Client: The target is the UPF0250 protein JO133_14505 from Pseudomonadota: MVEPESLIQYPIDFPIKIVGLNEEGFEAAITQVLRTHAPDFDLTSIQVRESRAGKYLSISATITARSRTQLDALYTELTRHPLVRVVL

The starting nanobody, numbered sequentially like the target, is: EVQLVESGGRLVRTGGSLRLSCAASGRISDIYQIGWFRQAPGKEREVVAAINWDRGDTWHADFVKGRFTISRDNAKNTVYLQMNSLKPEDTAVYYCAAQVLGSAGGKFAYWGQGTQVTVSS

Predicted complex (target, then binder):
């Protein structure tokens, strides 16, 4: 079966939300992962929110996605991070 | 490549319980995460819970914490959503979806058909 071509036309503003355990250094680590894979993204787009009980931290950002390879690499690193629980 | 089939949705009373099932088949070795989502009429689809396929780590949205539990059958390729203390606002079509590494930029790309849950007073 032939995989369909990506329907995303690059470059595109790509919203992403990362939810993980609210531990010291989590926000900084995720920000660094974002900067590594999307060095031109607007750091001021980062929004951080705690869960109601404070157990989780939700980091929202919009990156400029420039290729499928870039997005695959970003999501792979995020989803493998031990503190990350879901990437949306 | 990955097929997901939900089941178990039905009409239940406020305060009742219900278990949804999501059977995964196809190239399941590519699955990173399974998530439960819901969509009520006129509302945007929202994530309810997620489970990491390999590690089994789970996450639940604040609005269902303490009432819903996502789990996976060790012997089967089936993910469950146990729903307790149901409220009318839980009325929605519930979907399971799979996040598959190397596909669609990592977003949840494979979706089941949905199963209707209706909670009455």
């Amino acid at each position: 079966m032939v995989e369909p071509e990506s329907l995303i036309q690059y470059p595109i503003d790509f919203p992403i939300k990362i939810v993980g355990l609210n531990e010291e250094g989590f926000e900084a680590a995720i920000t660094q992962v974002l900067r590594t894979h999307a060095p031109d993204f607007d750091l001021t787009s980062i929004q951080v929110r705690e869960s109601r009980a404070g157990k989780y931290l939700s980091i929202s950002a919009t990156i400029t996605a420039r290729s499928r390879t870039q997005l695959d690499a970003l999501y792979t690193e995020l989803t493998r991070h031990p503190l990350v629980r879901v990437v949306l | 490549e990955v097929q997901l089939v939900e089941s178990g949705g039905r009409l239940v009373r406020t305060g009742g319980s219900l278990r949804l099932s999501c059977a995964a088949s196809g190239r399941i070795s590519d699955i990173y995460q399974i998530g439960w989502f819901r969509q009520a009429p006129g509302k945007e689809r929202e994530v309810v819970a997620a489970i990491n396929w390999d590690r089994g780590d789970t996450w639940h949205a604040d609005f269902v914490k303490g009432r819903f539990t996502i789990s996976r059958d060790n012997a089967k390729n089936t993910v469950y959503l146990q729903m307790n203390s149901l409220k009318p606002e839980d009325t929605a079509v519930y979907y399971c979806a799979a996040q598959v590494l190397g596909s669609a930029g990592g977003k949840f790309a494979y979706w089941g058909q949905g199963t209707q849950v209706t909670v009455s007073s």

Consultant: Every structure and change in binding described here is predicted, not measured.

Client: Step one changes the binder's tryptophan 59 to threonine, glycine 102 to lysine and glycine 105 to isoleucine. Trp59 rests on target Val19, Tyr56, Arg85 and Val86; both glycines only graze the target. How does affinity compare with the start?

Consultant: It is predicted to fall far short, so the start remains the working design. No reliable pose emerges. Losing the broad ring may matter, as may crowding or stiffening CDR3.

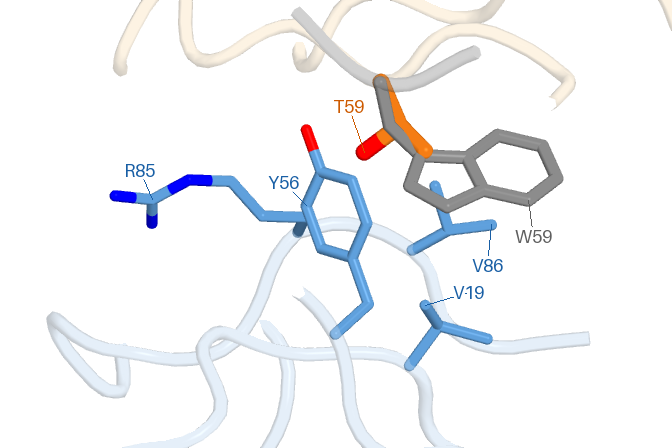
Tryptophan 59 to threonine, with the old side chain gray, the new one orange, and target Val19, Tyr56, Arg85 and Val86 blue. Dashes in these pictures mark polar contacts in a single prediction; some don't hold up in repeat predictions, and the text doesn't count them.

Client: Next come glutamine 33 to tyrosine and lysine 107 to aspartate. Gln33 contacts target Arg85 and Val86; Lys107 lies against target Phe14 and hydrogen-bonds to the Pro15 and Leu88 backbones. Which binds more tightly, variant or working design?

Consultant: The working design, by a wide predicted margin. Tyr33 still finds partners, but Asp107 has no lasting contact. A carboxylate probably suits those backbone oxygens poorly, though neither substitution is isolated.

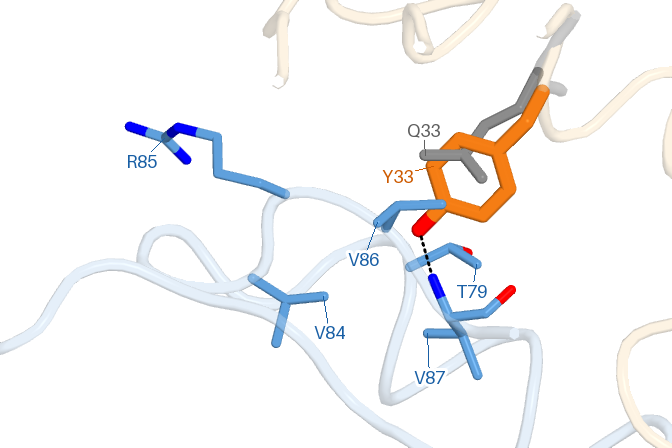
Glutamine 33 to tyrosine, beside target Thr79, Arg85, Val86 and Val87.

Client: Tyr32 in CDR1 touches target Thr79. Would tyrosine 32 to alanine with lysine 107 to isoleucine hold more firmly?

Consultant: No, less firmly, the predictions say. Ala32 loses contact and the pose shifts. Ile107 still reaches target Phe14, suggesting that hydrophobic contact there may not suffice.

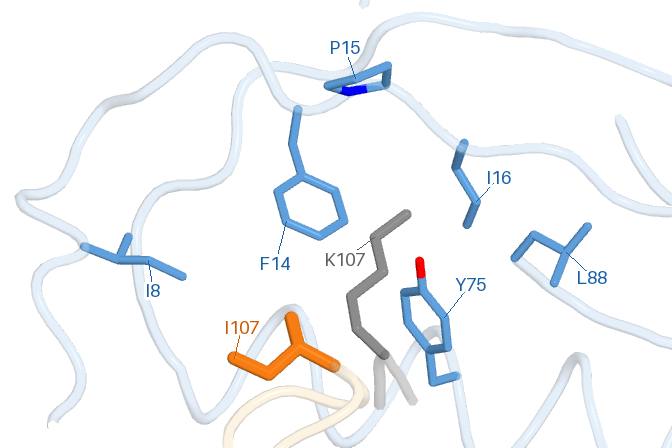
Lysine 107 to isoleucine, beside target Phe14, Pro15 and Leu88.

Client: Binder Arg55 sits near the similarly charged target Arg85, and Gly102 brushes target Arg68 and Asp72. Do arginine 55 to leucine and glycine 102 to glutamate leave binding intact?

Consultant: No, predicted binding is badly impaired, with no dependable pose to explain why. Any relief of charge repulsion appears outweighed.

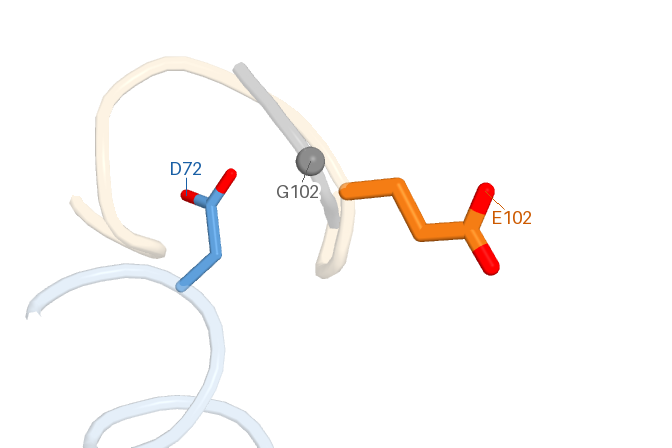
Glycine 102 to glutamate, beside target Asp72.

Client: How do tyrosine 32 to arginine and glycine 106 to proline compare with the working design? The tyrosine leans on target Thr79; the glycine skims target Tyr75.

Consultant: The variant outperforms it in predicted affinity and becomes the working design. Arg32 hydrogen-bonds to target Thr76, despite nearby Arg80. Pro106 nestles against target Phe14, Leu71 and Tyr75, plausibly covering a hydrophobic patch while steadying CDR3. Either substitution could be responsible.

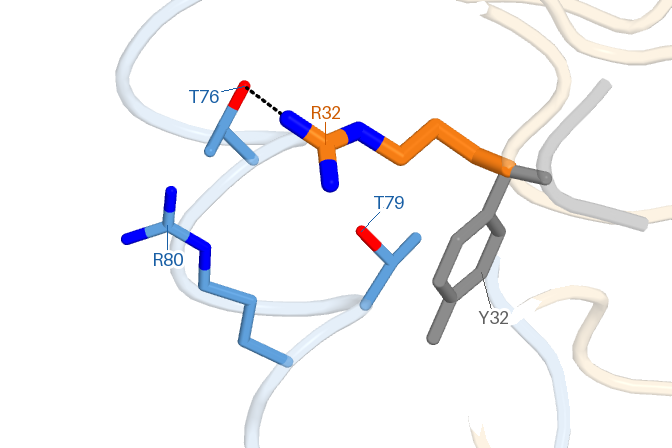
Tyrosine 32 to arginine, beside target Thr76, Thr79 and Arg80.

Client: Step six combines arginine 32 to leucine, glycine 105 to aspartate and lysine 107 to arginine. Gly105 grazes target Glu5 and Arg68, while Lys107 now also contacts target Glu5 and Tyr75. Which design binds more tightly?

Consultant: Neither; they look equivalent in prediction, so the working design stays. Leu32 makes little contact, Asp105 hydrogen-bonds to target Ser6, and Arg107 retains only target Phe14. Gains and losses may cancel.

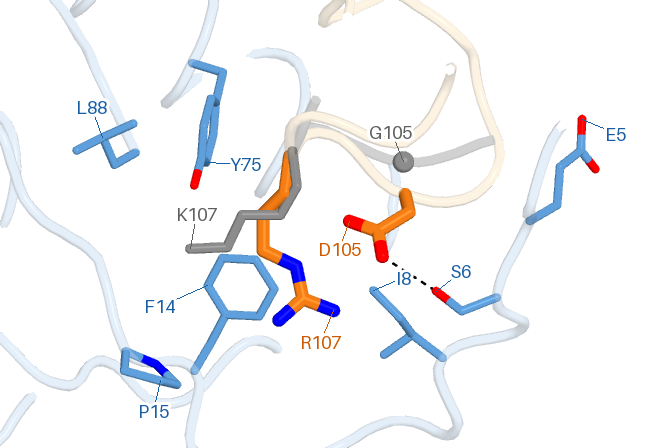
Lysine 107 to arginine and glycine 105 to aspartate, beside target Ser6, Phe14 and Leu88.

Client: Binder Ala50 touches target Val86, and Ser103 bonds through its backbone to target Arg68. Would alanine 50 to phenylalanine with serine 103 to arginine grip more firmly?

Consultant: No, the computed grip is weaker. Phe50 gains no new partner, and Arg103 loses the hydrogen bond. Extra bulk, or repulsion from target Arg68, could contribute.

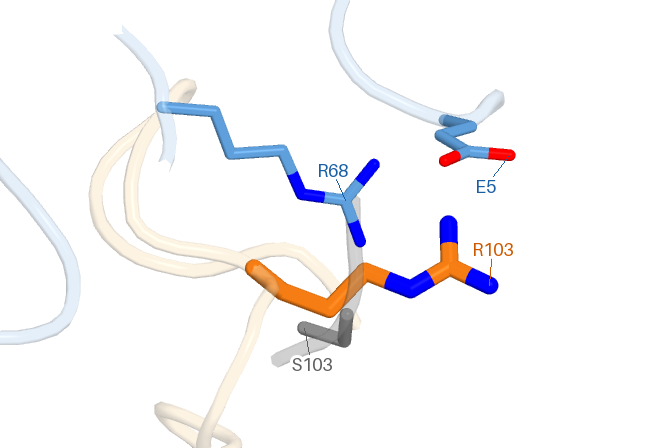
Serine 103 to arginine, beside target Glu5 and Arg68.

Client: Does binding survive alanine 50 to tryptophan with glycine 102 to arginine? That glycine's backbone now bonds to target Arg68.

Consultant: It is predicted to suffer greatly. Both positions keep their contacts, but binder Gln33 loses target Val86, and Arg55 loses target Thr79. The large side chains may displace their neighbours.

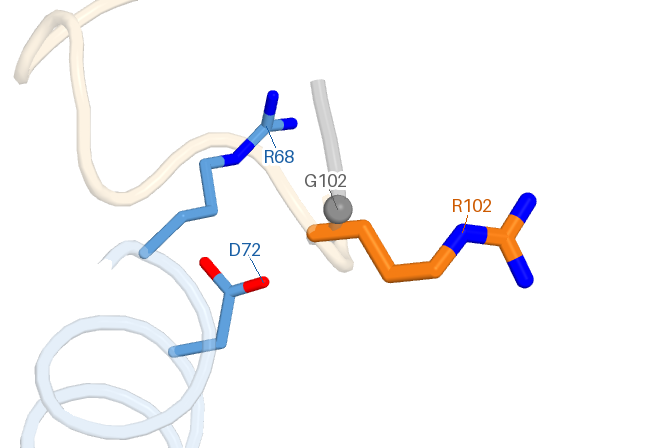
Glycine 102 to arginine, beside target Arg68 and Asp72.

Client: In the working design, Arg55 hydrogen-bonds to the backbones of target Thr79, Arg80, His81 and Val84, and Ala109 pairs backbones with target Glu3. How do arginine 55 to valine and alanine 109 to tyrosine compare?

Consultant: Modelled affinity falls far short. Tyr109 rests on target Glu3, but Val55 holds nothing steadily. Arginine probably caps exposed backbone oxygens where the target helix ends, which valine cannot do.

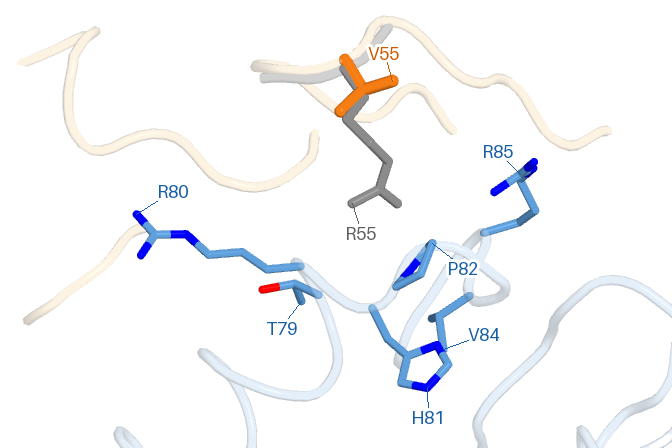
Arginine 55 to valine, beside target Thr79, Arg80, His81 and Val84.

Client: Step ten brings tryptophan 59 to isoleucine, proline 106 to glycine and lysine 107 to isoleucine. The originals cover the patches around target Val19 and Phe14. Which design binds more tightly?

Consultant: The working design, by far, in the predictions. The variant has no trustworthy pose, perhaps because both patches are disturbed together.

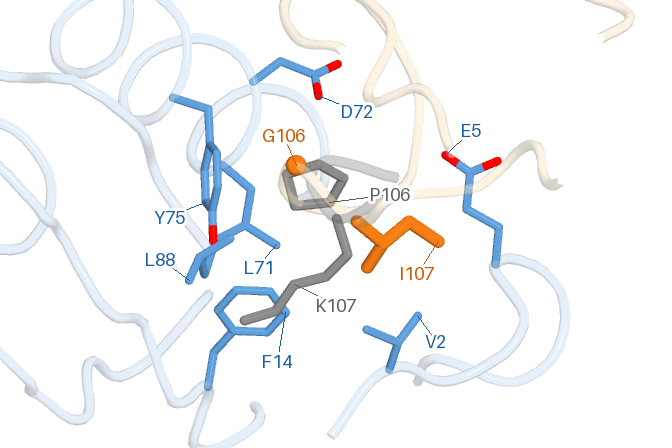
Lysine 107 to isoleucine and proline 106 to glycine, beside target Phe14, Leu71 and Tyr75.

Client: Would glutamine 33 to glutamate, glycine 105 to aspartate and lysine 107 to arginine hold more firmly? Gln33 currently touches target Thr79 and Val86 and bonds to the Val87 backbone.

Consultant: No, the expected hold is about the same, and nothing carries forward. Glu33 preserves those contacts, probably through its similar shape. Asp105 makes scant contact, and Arg107 keeps a positive charge by target Phe14.

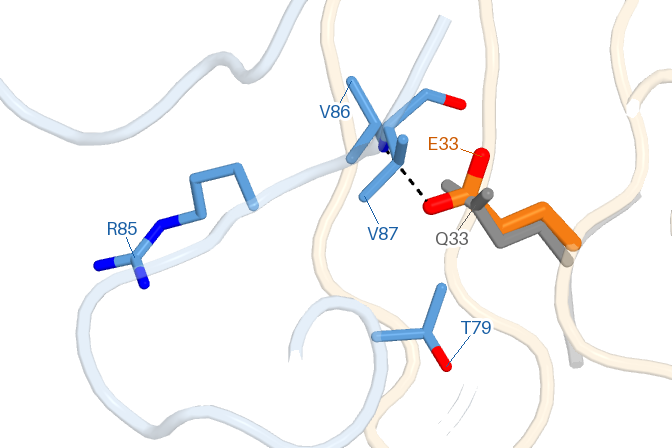
Glutamine 33 to glutamate, beside target Thr79, Val86 and Val87.

Client: Do tryptophan 59 to phenylalanine and phenylalanine 108 to glutamate leave binding intact? Trp59 spans the target's strands, and Phe108 meets target Leu88.

Consultant: No, they impair predicted binding. Phe59 loses target Arg85, Glu108 trades target Leu88 for Ile8 and a salt bridge with Arg68, and the binder shifts. The new bridge apparently cannot replace the aromatic packing.

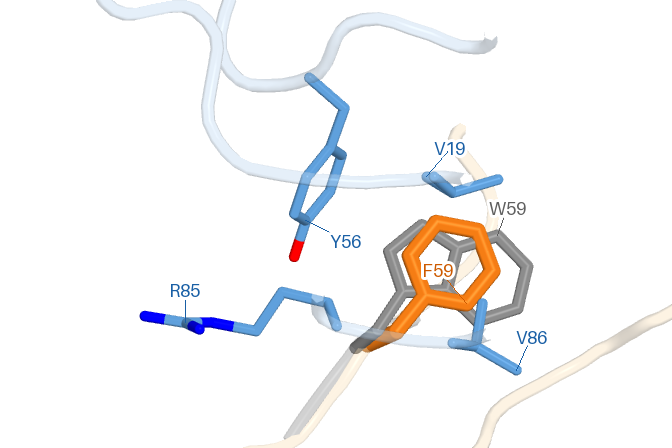
Tryptophan 59 to phenylalanine, beside target Val19, Tyr56, Arg85 and Val86.

Client: How does tryptophan 59 to isoleucine with serine 103 to glutamine compare? The originals touch those strands and target Arg68, respectively.

Consultant: It falls short of the working design in computed affinity. Both replacements keep the same partners, so those contacts do not explain it. Isoleucine may simply bury less surface.

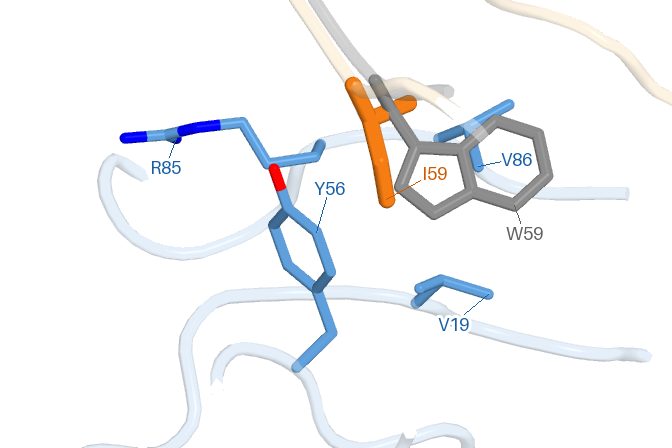
Tryptophan 59 to isoleucine, beside target Val19, Tyr56, Arg85 and Val86.

Client: Step fourteen combines serine 103 to alanine, glycine 105 to aspartate and lysine 107 to arginine. The serine and glycine lie by target Arg68, the lysine by target Phe14 and Leu88. Which design binds more tightly?

Consultant: The variant is predicted to, and becomes the working design. Ala103 and Asp105 hardly touch the target, Arg107 rests on target Phe14, and Phe108 gains target Val86. Several polar contacts disappear, so the gain is not readily explained. Ala103 distinguishes this from the two neutral steps, but each of those carried another substitution too.

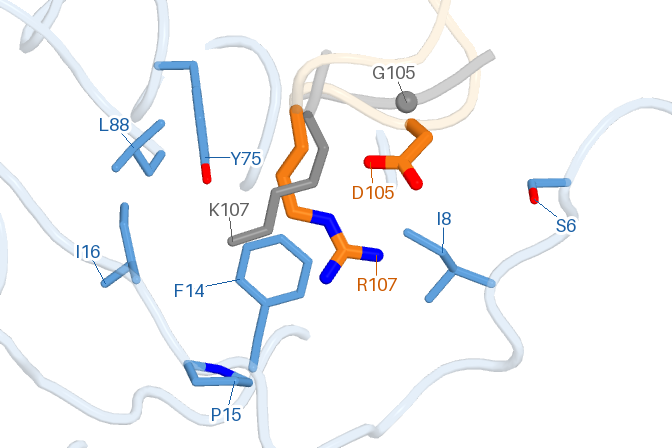
Lysine 107 to arginine and glycine 105 to aspartate, beside target Ile8, Phe14 and Leu88.

Client: Would alanine 104 to valine, proline 106 to valine and arginine 107 to proline hold more firmly? Ala104 skims the target's N-terminal loop, while the other two share target Phe14.

Consultant: No, far less firmly, as modelled. Val104 reaches target Leu71, Asp72 and Tyr75, but Val106 disengages and Pro107 makes only glancing contact. CDR3 probably loses the shape that covers target Phe14.

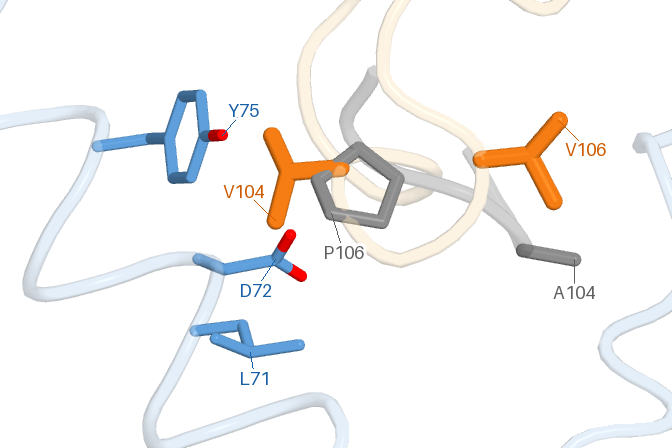
Alanine 104 to valine and proline 106 to valine, beside target Leu71, Asp72 and Tyr75, with the old binder overlaid on the new pose.

Client: Do arginine 55 to aspartate and glutamine 99 to methionine leave binding intact? Arg55 holds the target's helix end; Gln99 touches target Tyr75 and bonds to the Val87 backbone.

Consultant: No, predicted binding weakens. Asp55 loses contact, while Met99 lies against target Tyr75, Thr79 and Val87 without the hydrogen bond. Losing donors to the target backbone is a plausible cause.

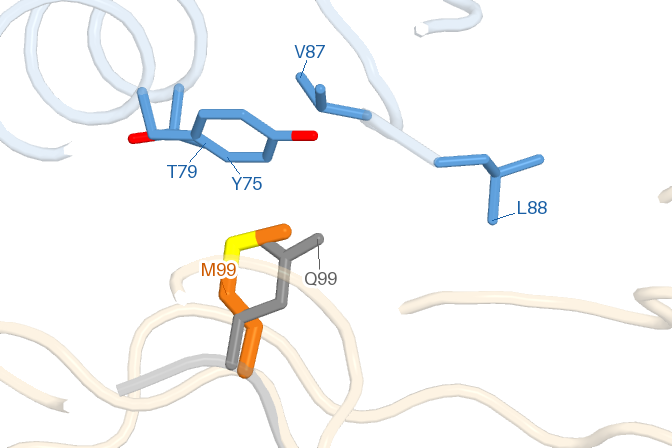
Glutamine 99 to methionine, beside target Tyr75, Thr79 and Val87.

Client: Which design comes out best overall?

Consultant: The one from step fourteen, predicted to bind far better than the start. It carries Arg32, Ala103, Asp105, Pro106 and Arg107: EVQLVESGGRLVRTGGSLRLSCAASGRISDIRQIGWFRQAPGKEREVVAAINWDRGDTWHADFVKGRFTISRDNAKNTVYLQMNSLKPEDTAVYYCAAQVLGAADPRFAYWGQGTQVTVSS

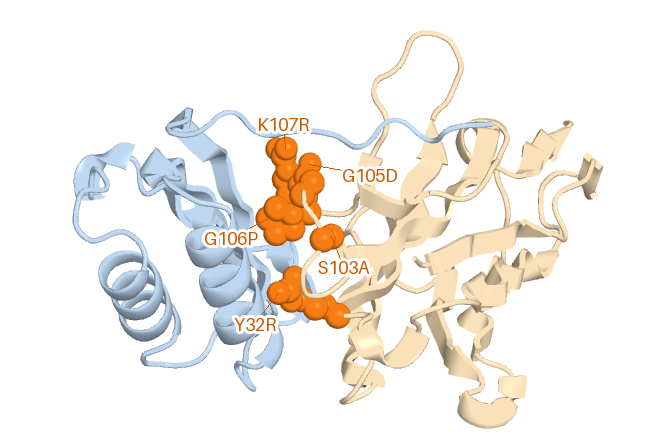
The final complex, with the target pale blue, the binder pale orange, and side chains differing from the start as orange spheres.

Client: What does this target want from a binder?

Consultant: The predictions favor covering two hydrophobic patches: a broad aromatic, Trp59, over target Val19, Tyr56 and Val86, and a compact Pro106 against target Phe14, Leu71 and Tyr75. Phe108 adds packing on target Val86 and Leu88, and position 107 seems to prefer a long, positive side chain.

They also favor hydrogen bonds to exposed target backbone, from Arg55 at the helix end and from Gln33 and Gln99 at target Val87; glutamate appears tolerated at 33. Binder Arg32 and Asp57 form salt bridges with target Asp72 and Arg85, respectively.

The predictions argue against bulk at binder positions 50, 102 and 103, shrinking Trp59, replacing Pro106, or removing the positive side chains at 55 and 107. Because substitutions always came in groups, each preference remains an inference.